The target was a helix-turn-helix transcriptional regulator from Streptomyces.

Target sequence: MRPSASPYCPYCKLGEPERWDNETEWIRQGFLRIPDLTDRELEMFKEMTCGPSNEELGKRLGMTVRTVKFHLENMRGKLGGLSRVQTCLLAVHHRIATCPAGHV

Starting nanobody, numbered sequentially along the chain: DVQLVESGGGLVQAGGSLRLSCAASGFTFSGQAMYWGRQAPGKGREWVSFINFRPIMIAYASSVKGRFTISRDNAKNTLYLQMNNLKPEDTALYYCAKYSTSPSEKAISWGQGTQVTVSS

Co-folded model of the target and the binder:
């Protein structure tokens, strides 16, 4: 018996597996860079899972909006030049990957 | 206590292969994200590969992608790095690392490392 077809996920294997890998490579590269964040950058990164505004980040972290912008720009550069939205998405993936209980 | 013991390094000619192992103890290996890193003489540390446990994700630095393969055997508490088509620029001390977000632990715990030397 030979495998005549692989099961396909409608979203992952719609006949475009190379496109999906390309569209998600920034996640994998971001993970390689997370250990290079400073403690302060990592603290801010962990707070980004809910897509907060800079004002919300400032309130949560005890920082001015100017200081938030400074740390955010440095963090995004270290993570491979990610957009703000990509950075928030990476933070969600990081929580999933590192929470022992699997909370999202 | 966390213990990470790397092995499998050595001297190899360019184009050759080596398989590194990292024996882990003192924590629940199957529940931890793991990295391979390296440090060449006179250079900073470079993270070359990552593997998590859920969701399954594997990442490689561009300099090693297609040549190195990370894997894990949770039953043996062992992390592996298969290195093929080695180049002189791959010469470095290679170490595995455990990543933790617990406030009571260091974010990164490393082993002592195993030396890989690639001769031209």
């Amino acid at each position: 018996m030979r495998p005549s077809a692989s099961p396909y996920c409608p979203y992952c294997k719609l006949g475009e597996p190379e496109r999906w890998d390309n569209e998600t490579e920034w996640i994998r590269q971001g993970f390689l860079r997370i250990p290079d964040l400073t403690d302060r950058e990592l603290e801010m990164f962990k707070e980004m899972t809910c897509g907060p505004s800079n004002e919300e980040l400032g309130k949560r972290l005890g920082m001015t909006v100017r200081t938030v912008k400074f740390h955010l720009e440095n963090m995004r550069g270290k993570l491979g030049g990610l957009s703000r939205v990509q950075t928030c998405l990476l933070a969600v993936h990081h929580r999933i990957a590192t929470c022992p209980a699997g909370h999202v | 206590d966390v213990q990470l013991v790397e092995s499998g390094g050595g001297l190899v000619q360019a184009g050759g292969s080596l398989r590194l192992s990292c024996a882990a103890s003192g924590f629940t290996f199957s529940g931890q994200a793991m990295y391979w890193g390296r440090q060449a003489p006179g250079k900073g540390r470079e993270w070359v590969s990552f593997i998590n446990f859920r969701p399954i994700m594997i990442a490689y630095a561009s300099s090693v992608k297609g040549r190195f393969t990370i894997s894990r055997d949770n039953a043996k508490n062992t992390l592996y790095l298969q290195m093929n088509n080695l180049k002189p620029e791959d010469t470095a001390l290679y170490y595995c690392a455990k990543y933790s977000t617990s406030p009571s632990e260091k974010a990164i715990s490393w082993g002592q490392g195993t030396q890989v030397t690639v001769s031209s």

All structures and effects on binding were computed rather than measured.

The first step, T101P in the binder's CDR3, was predicted to leave binding about as before. Proline lay against target T98, as threonine had, although the pose shifted and binder P55 reached target A97. The starting design remained the current lead.

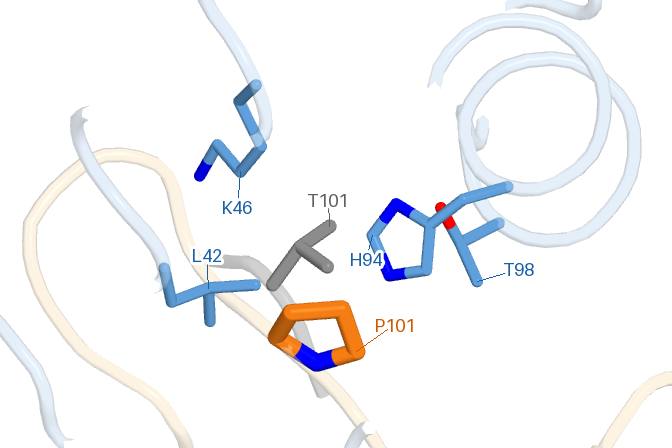
T101P, with the old side chain gray, the new one orange, and target L42, K46, H94 and T98 blue. Throughout, dashed lines are the polar contacts of just the one model drawn; the discussion ignores those that don't recur across predictions.

Where A59K was made in CDR2, predicted affinity slipped. Alanine had nestled against target R28 and L32, whereas the variant could not be placed reliably. A long, positive side chain may have been unwelcome beside that arginine.

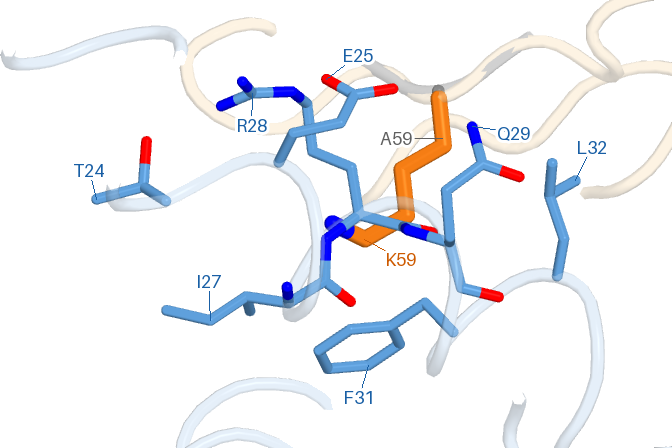
A59K laid onto the earlier pose, near target R28, F31 and L32.

R54Q, also in CDR2, appeared to help modelled binding. Arginine had only grazed target I96, A97, A101 and G102, and glutamine brushed I96 alone. However, binder N52 gained a hydrogen bond to the target's A97 backbone, suggesting an indirect benefit. This variant became the current lead.

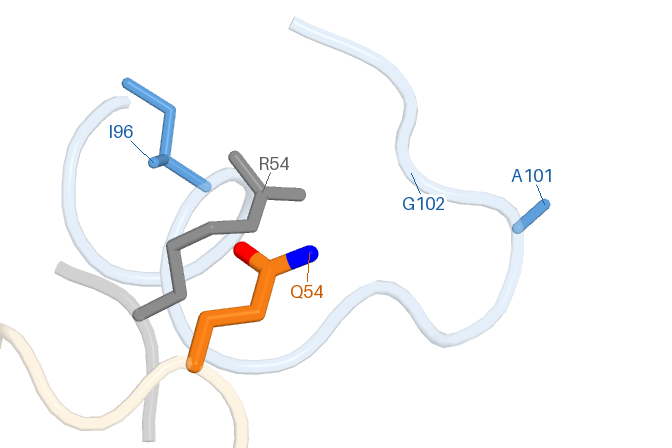
R54Q beside target I96, A101 and G102.

For F50M in CDR2, the computed verdict was weaker binding. Methionine kept phenylalanine's contact with target F31 and added L32, but binder N52, F53 and A59 lost packing against target A97, T98 and L32, respectively. A flexible chain probably supported this region less well than a rigid ring.

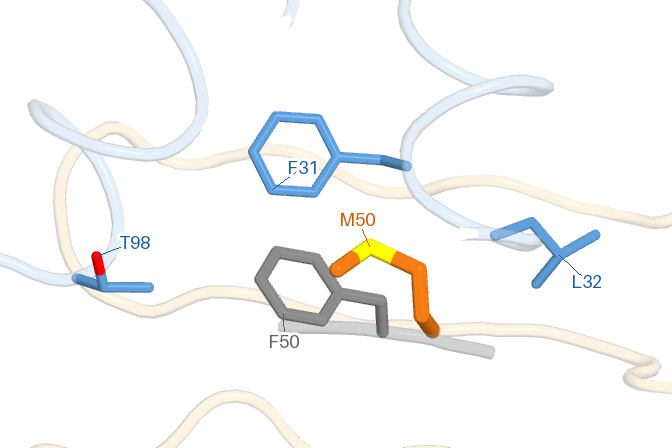
F50M beside target F31, L32 and T98.

The prediction for F50S read as a large loss in affinity. No dependable pose emerged, but small, polar serine presumably could not cover target F31 as phenylalanine had.

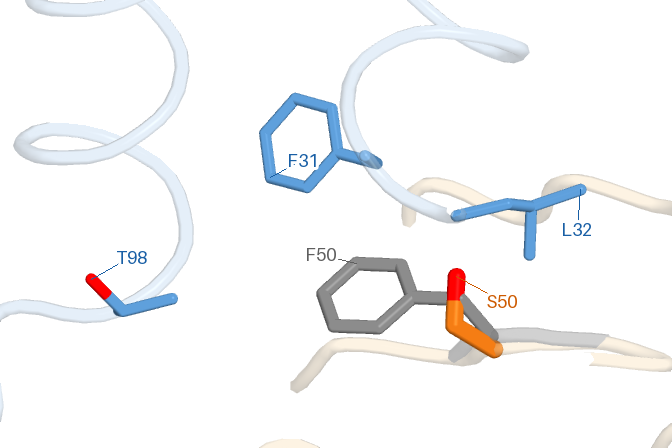
F50S laid onto the earlier pose, near target F31, L32 and T98.

Against the current lead, T101E was predicted to give a poorer binder. The backbone of binder T101 had hydrogen-bonded to target K46 in that lead. Glutamate, despite a charge complementary to lysine, found no lasting partner, and the bond from binder N52 to target A97 also disappeared.

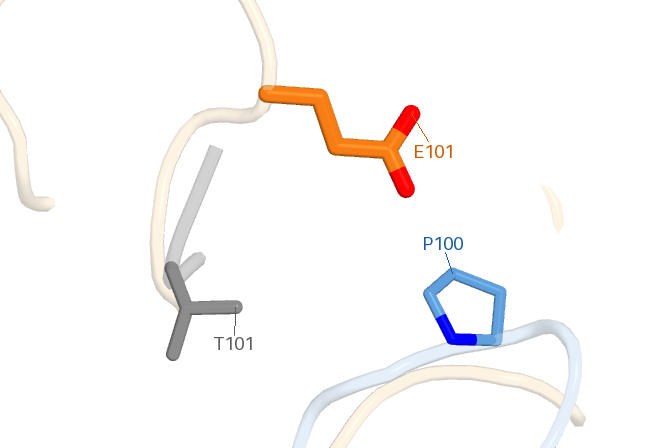
T101E near target P100, with the old binder laid onto the new pose.

With F50I, the nanobody was expected to bind far less readily. The complex could not be modelled with confidence. Since isoleucine is also nonpolar, the original contact with target F31 probably depended on the flat aromatic shape as well as on hydrophobicity.

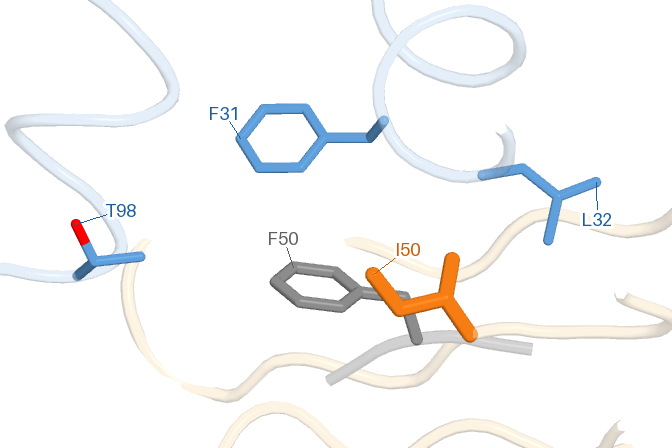
F50I beside target F31, L32 and T98.

When I58Q was made in CDR2, computed affinity fell. Both side chains merely skimmed target R28, so direct contacts did not explain the result. Among other small rearrangements, binder N52 lost its hydrogen bond and packing with target A97, which may have contributed.

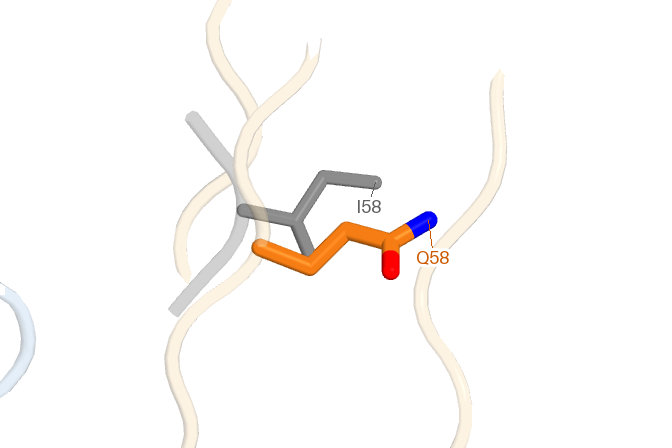
I58Q, with no target residue close enough to be drawn.

A107R in CDR3 appeared to improve predicted binding. Alanine had made no consistent contact. Arginine formed a salt bridge with target D39, hydrogen-bonded to the L37 backbone and rested against L42, although binder Y99 lost contact with target I34. A long chain with a positive tip seemed well matched to this partly acidic, partly nonpolar patch. The change joined R54Q in the current lead.

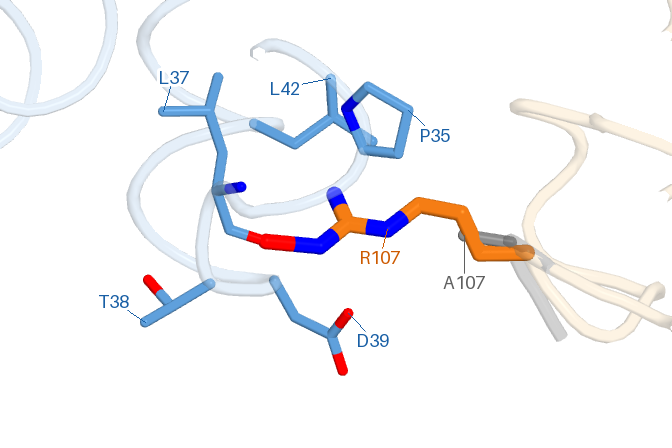
A107R beside target P35, L37, T38, D39 and L42.

A59Y was judged destabilizing for the modelled complex. Tyrosine retained alanine's contacts with target R28 and L32 and also reached F31, but binder Y35 lost both its packing and its hydrogen bond with that phenylalanine. The bulky ring apparently gained its contact at another residue's expense.

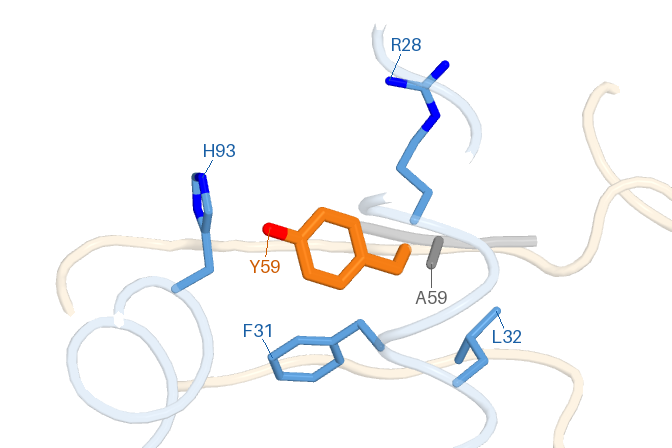
A59Y beside target R28, F31, L32 and H93.

For R107L, the calculation pointed to a large loss in affinity. Leucine still touched target L42 but could neither pair with D39 nor donate a side-chain hydrogen bond to the L37 backbone. Arginine's value therefore probably lay mainly in its charged tip.

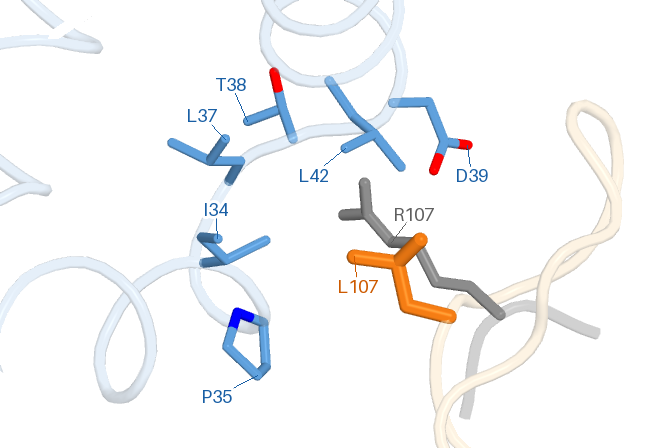
R107L beside target L37, D39 and L42.

Relative to the current lead, Y99L in CDR3 was predicted to make a much poorer binder. Tyrosine had lain against target P35, H94 and T98 and hydrogen-bonded to H94, whereas leucine kept only P35. Binder N52 and F53 also lost interactions. Both the ring's reach and its hydroxyl may have mattered, but this step could not separate them.

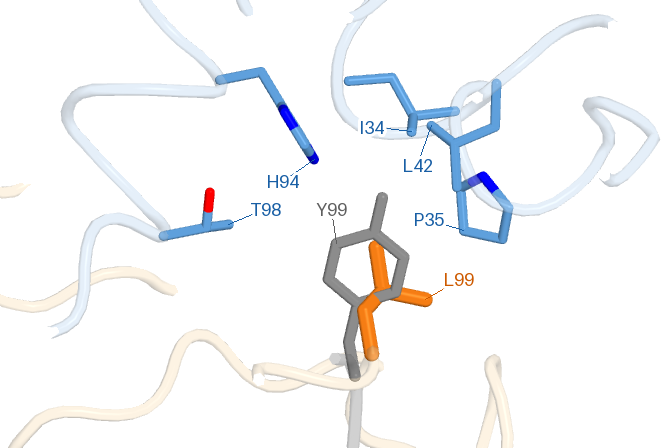
Y99L beside target P35, H94 and T98.

Carrying T101W, the nanobody was expected to bind less readily. Tryptophan met target T98 but gave up the packing and backbone hydrogen bond with K46, while binder F53 parted from target C99 and P100. The large ring may have forced the loops into a less favorable arrangement.

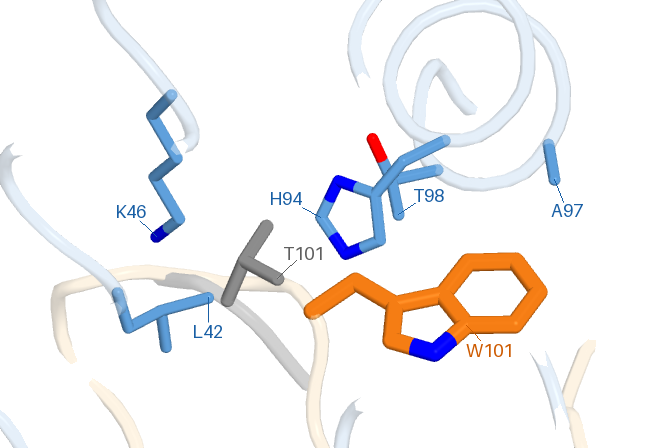
T101W beside target K46, H94 and T98.

Where N52E was introduced in CDR2, predicted affinity declined. Asparagine had sat against target A97 and bonded to its backbone, but glutamate scarcely touched it. The longer side chain perhaps fitted poorly at such close range.

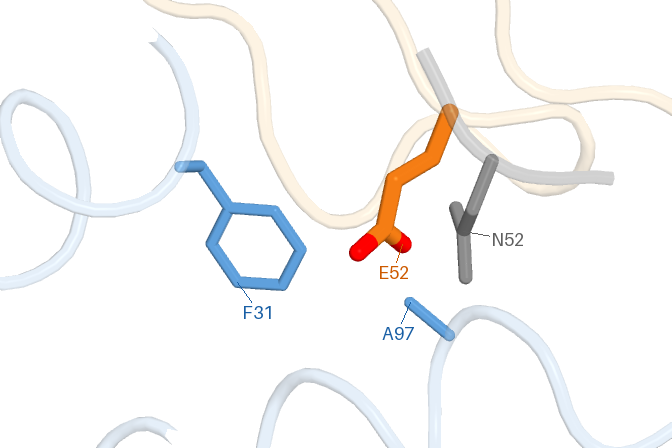
N52E beside target F31 and A97.

N52D appeared to help computed binding. Aspartate stayed against target A97 without asparagine's hydrogen bond. Meanwhile, binder Q54 bonded to the target's I96 backbone and binder T101 met target H94, although binder F53 left target T98. Because aspartate and glutamate share a charge, length probably explained their opposite outcomes. The change was added to the current lead.

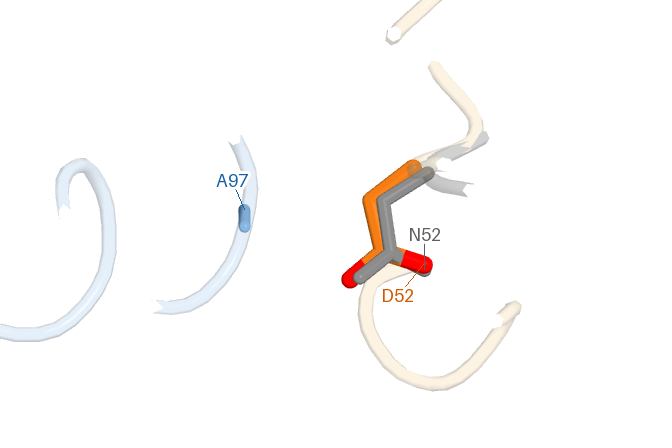
N52D beside target A97.

The computed verdict on A59D was strongly destabilizing for binding. Aspartate touched target R28 but formed no salt bridge and lost alanine's contact with L32. Binder Y35 also lost its packing with target F31. A charge beside this nonpolar surface was probably costly, even with an arginine nearby.

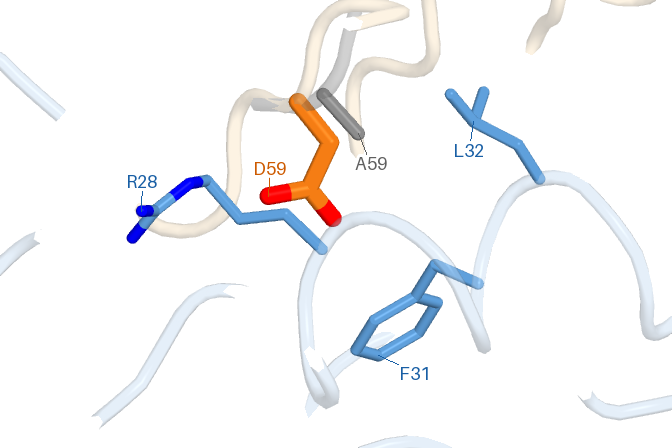
A59D beside target R28, F31 and L32.

A59Y, now made in the lead carrying N52D, read as a large loss in predicted affinity. Tyrosine contacted target I27, R28 and F31 but abandoned L32. Binder Y35 and M57 lost packing with target F31, and binder Q54 lost its bond to target I96. As before, extra bulk seemed to disturb the surrounding interface.

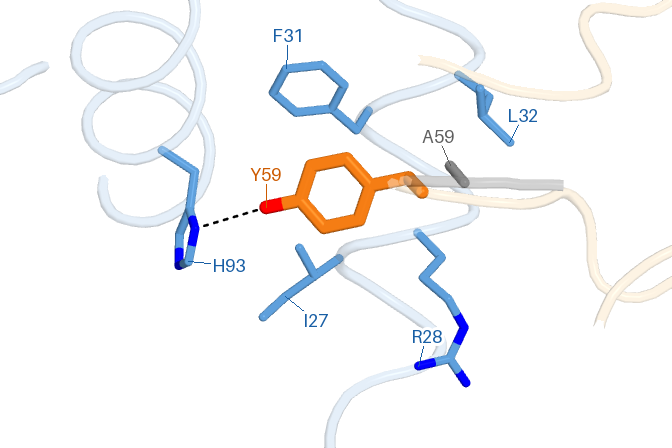
A59Y beside target I27, R28, F31, L32 and H93.

The best design overall was N52D+R54Q+A107R, which had a confidently modelled interface and was predicted to bind far better than the start.

Final sequence: DVQLVESGGGLVQAGGSLRLSCAASGFTFSGQAMYWGRQAPGKGREWVSFIDFQPIMIAYASSVKGRFTISRDNAKNTLYLQMNNLKPEDTALYYCAKYSTSPSEKRISWGQGTQVTVSS

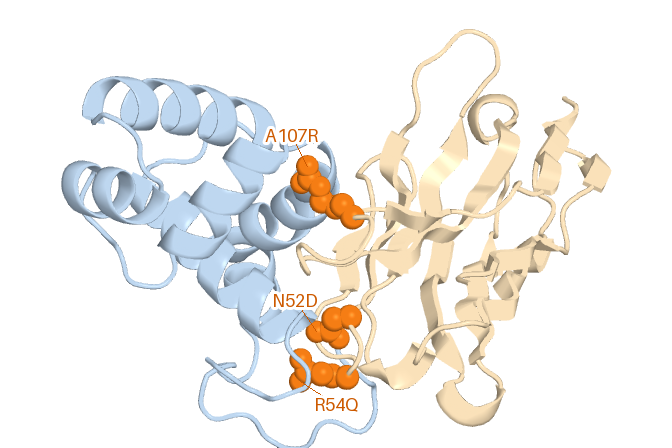
The whole final complex, with the target pale blue, the binder pale orange and the side chains changed by N52D+R54Q+A107R as orange spheres.

Taken together, the predictions favored an aromatic binder surface over target F31, L32 and P35, supplied by Y35, W47 and F50. Of these, only F50 was varied, and it outperformed methionine, isoleucine and serine. Nearby, binder position 59 did best with a small, uncharged alanine. Binder Y60 and K65 added polar links to target Q29 and E25, respectively, though their importance went untested.

In CDR3, the predictions favored tyrosine at 99 against target H94 and T98, and arginine at 107 to engage target D39 and the neighboring backbone. Binder position 101 suited a compact residue, with threonine and proline about equal in the starting design. In CDR2, they favored a short aspartate at 52 and glutamine at 54, facing target A97 and I96, with isoleucine retained at 58.

The changes to avoid in the binder, on this computed evidence, were removing the ring at 50 or 99, adding bulk or charge at 59 or 101, lengthening 52, and trading the charged tip at 107 for a purely nonpolar chain.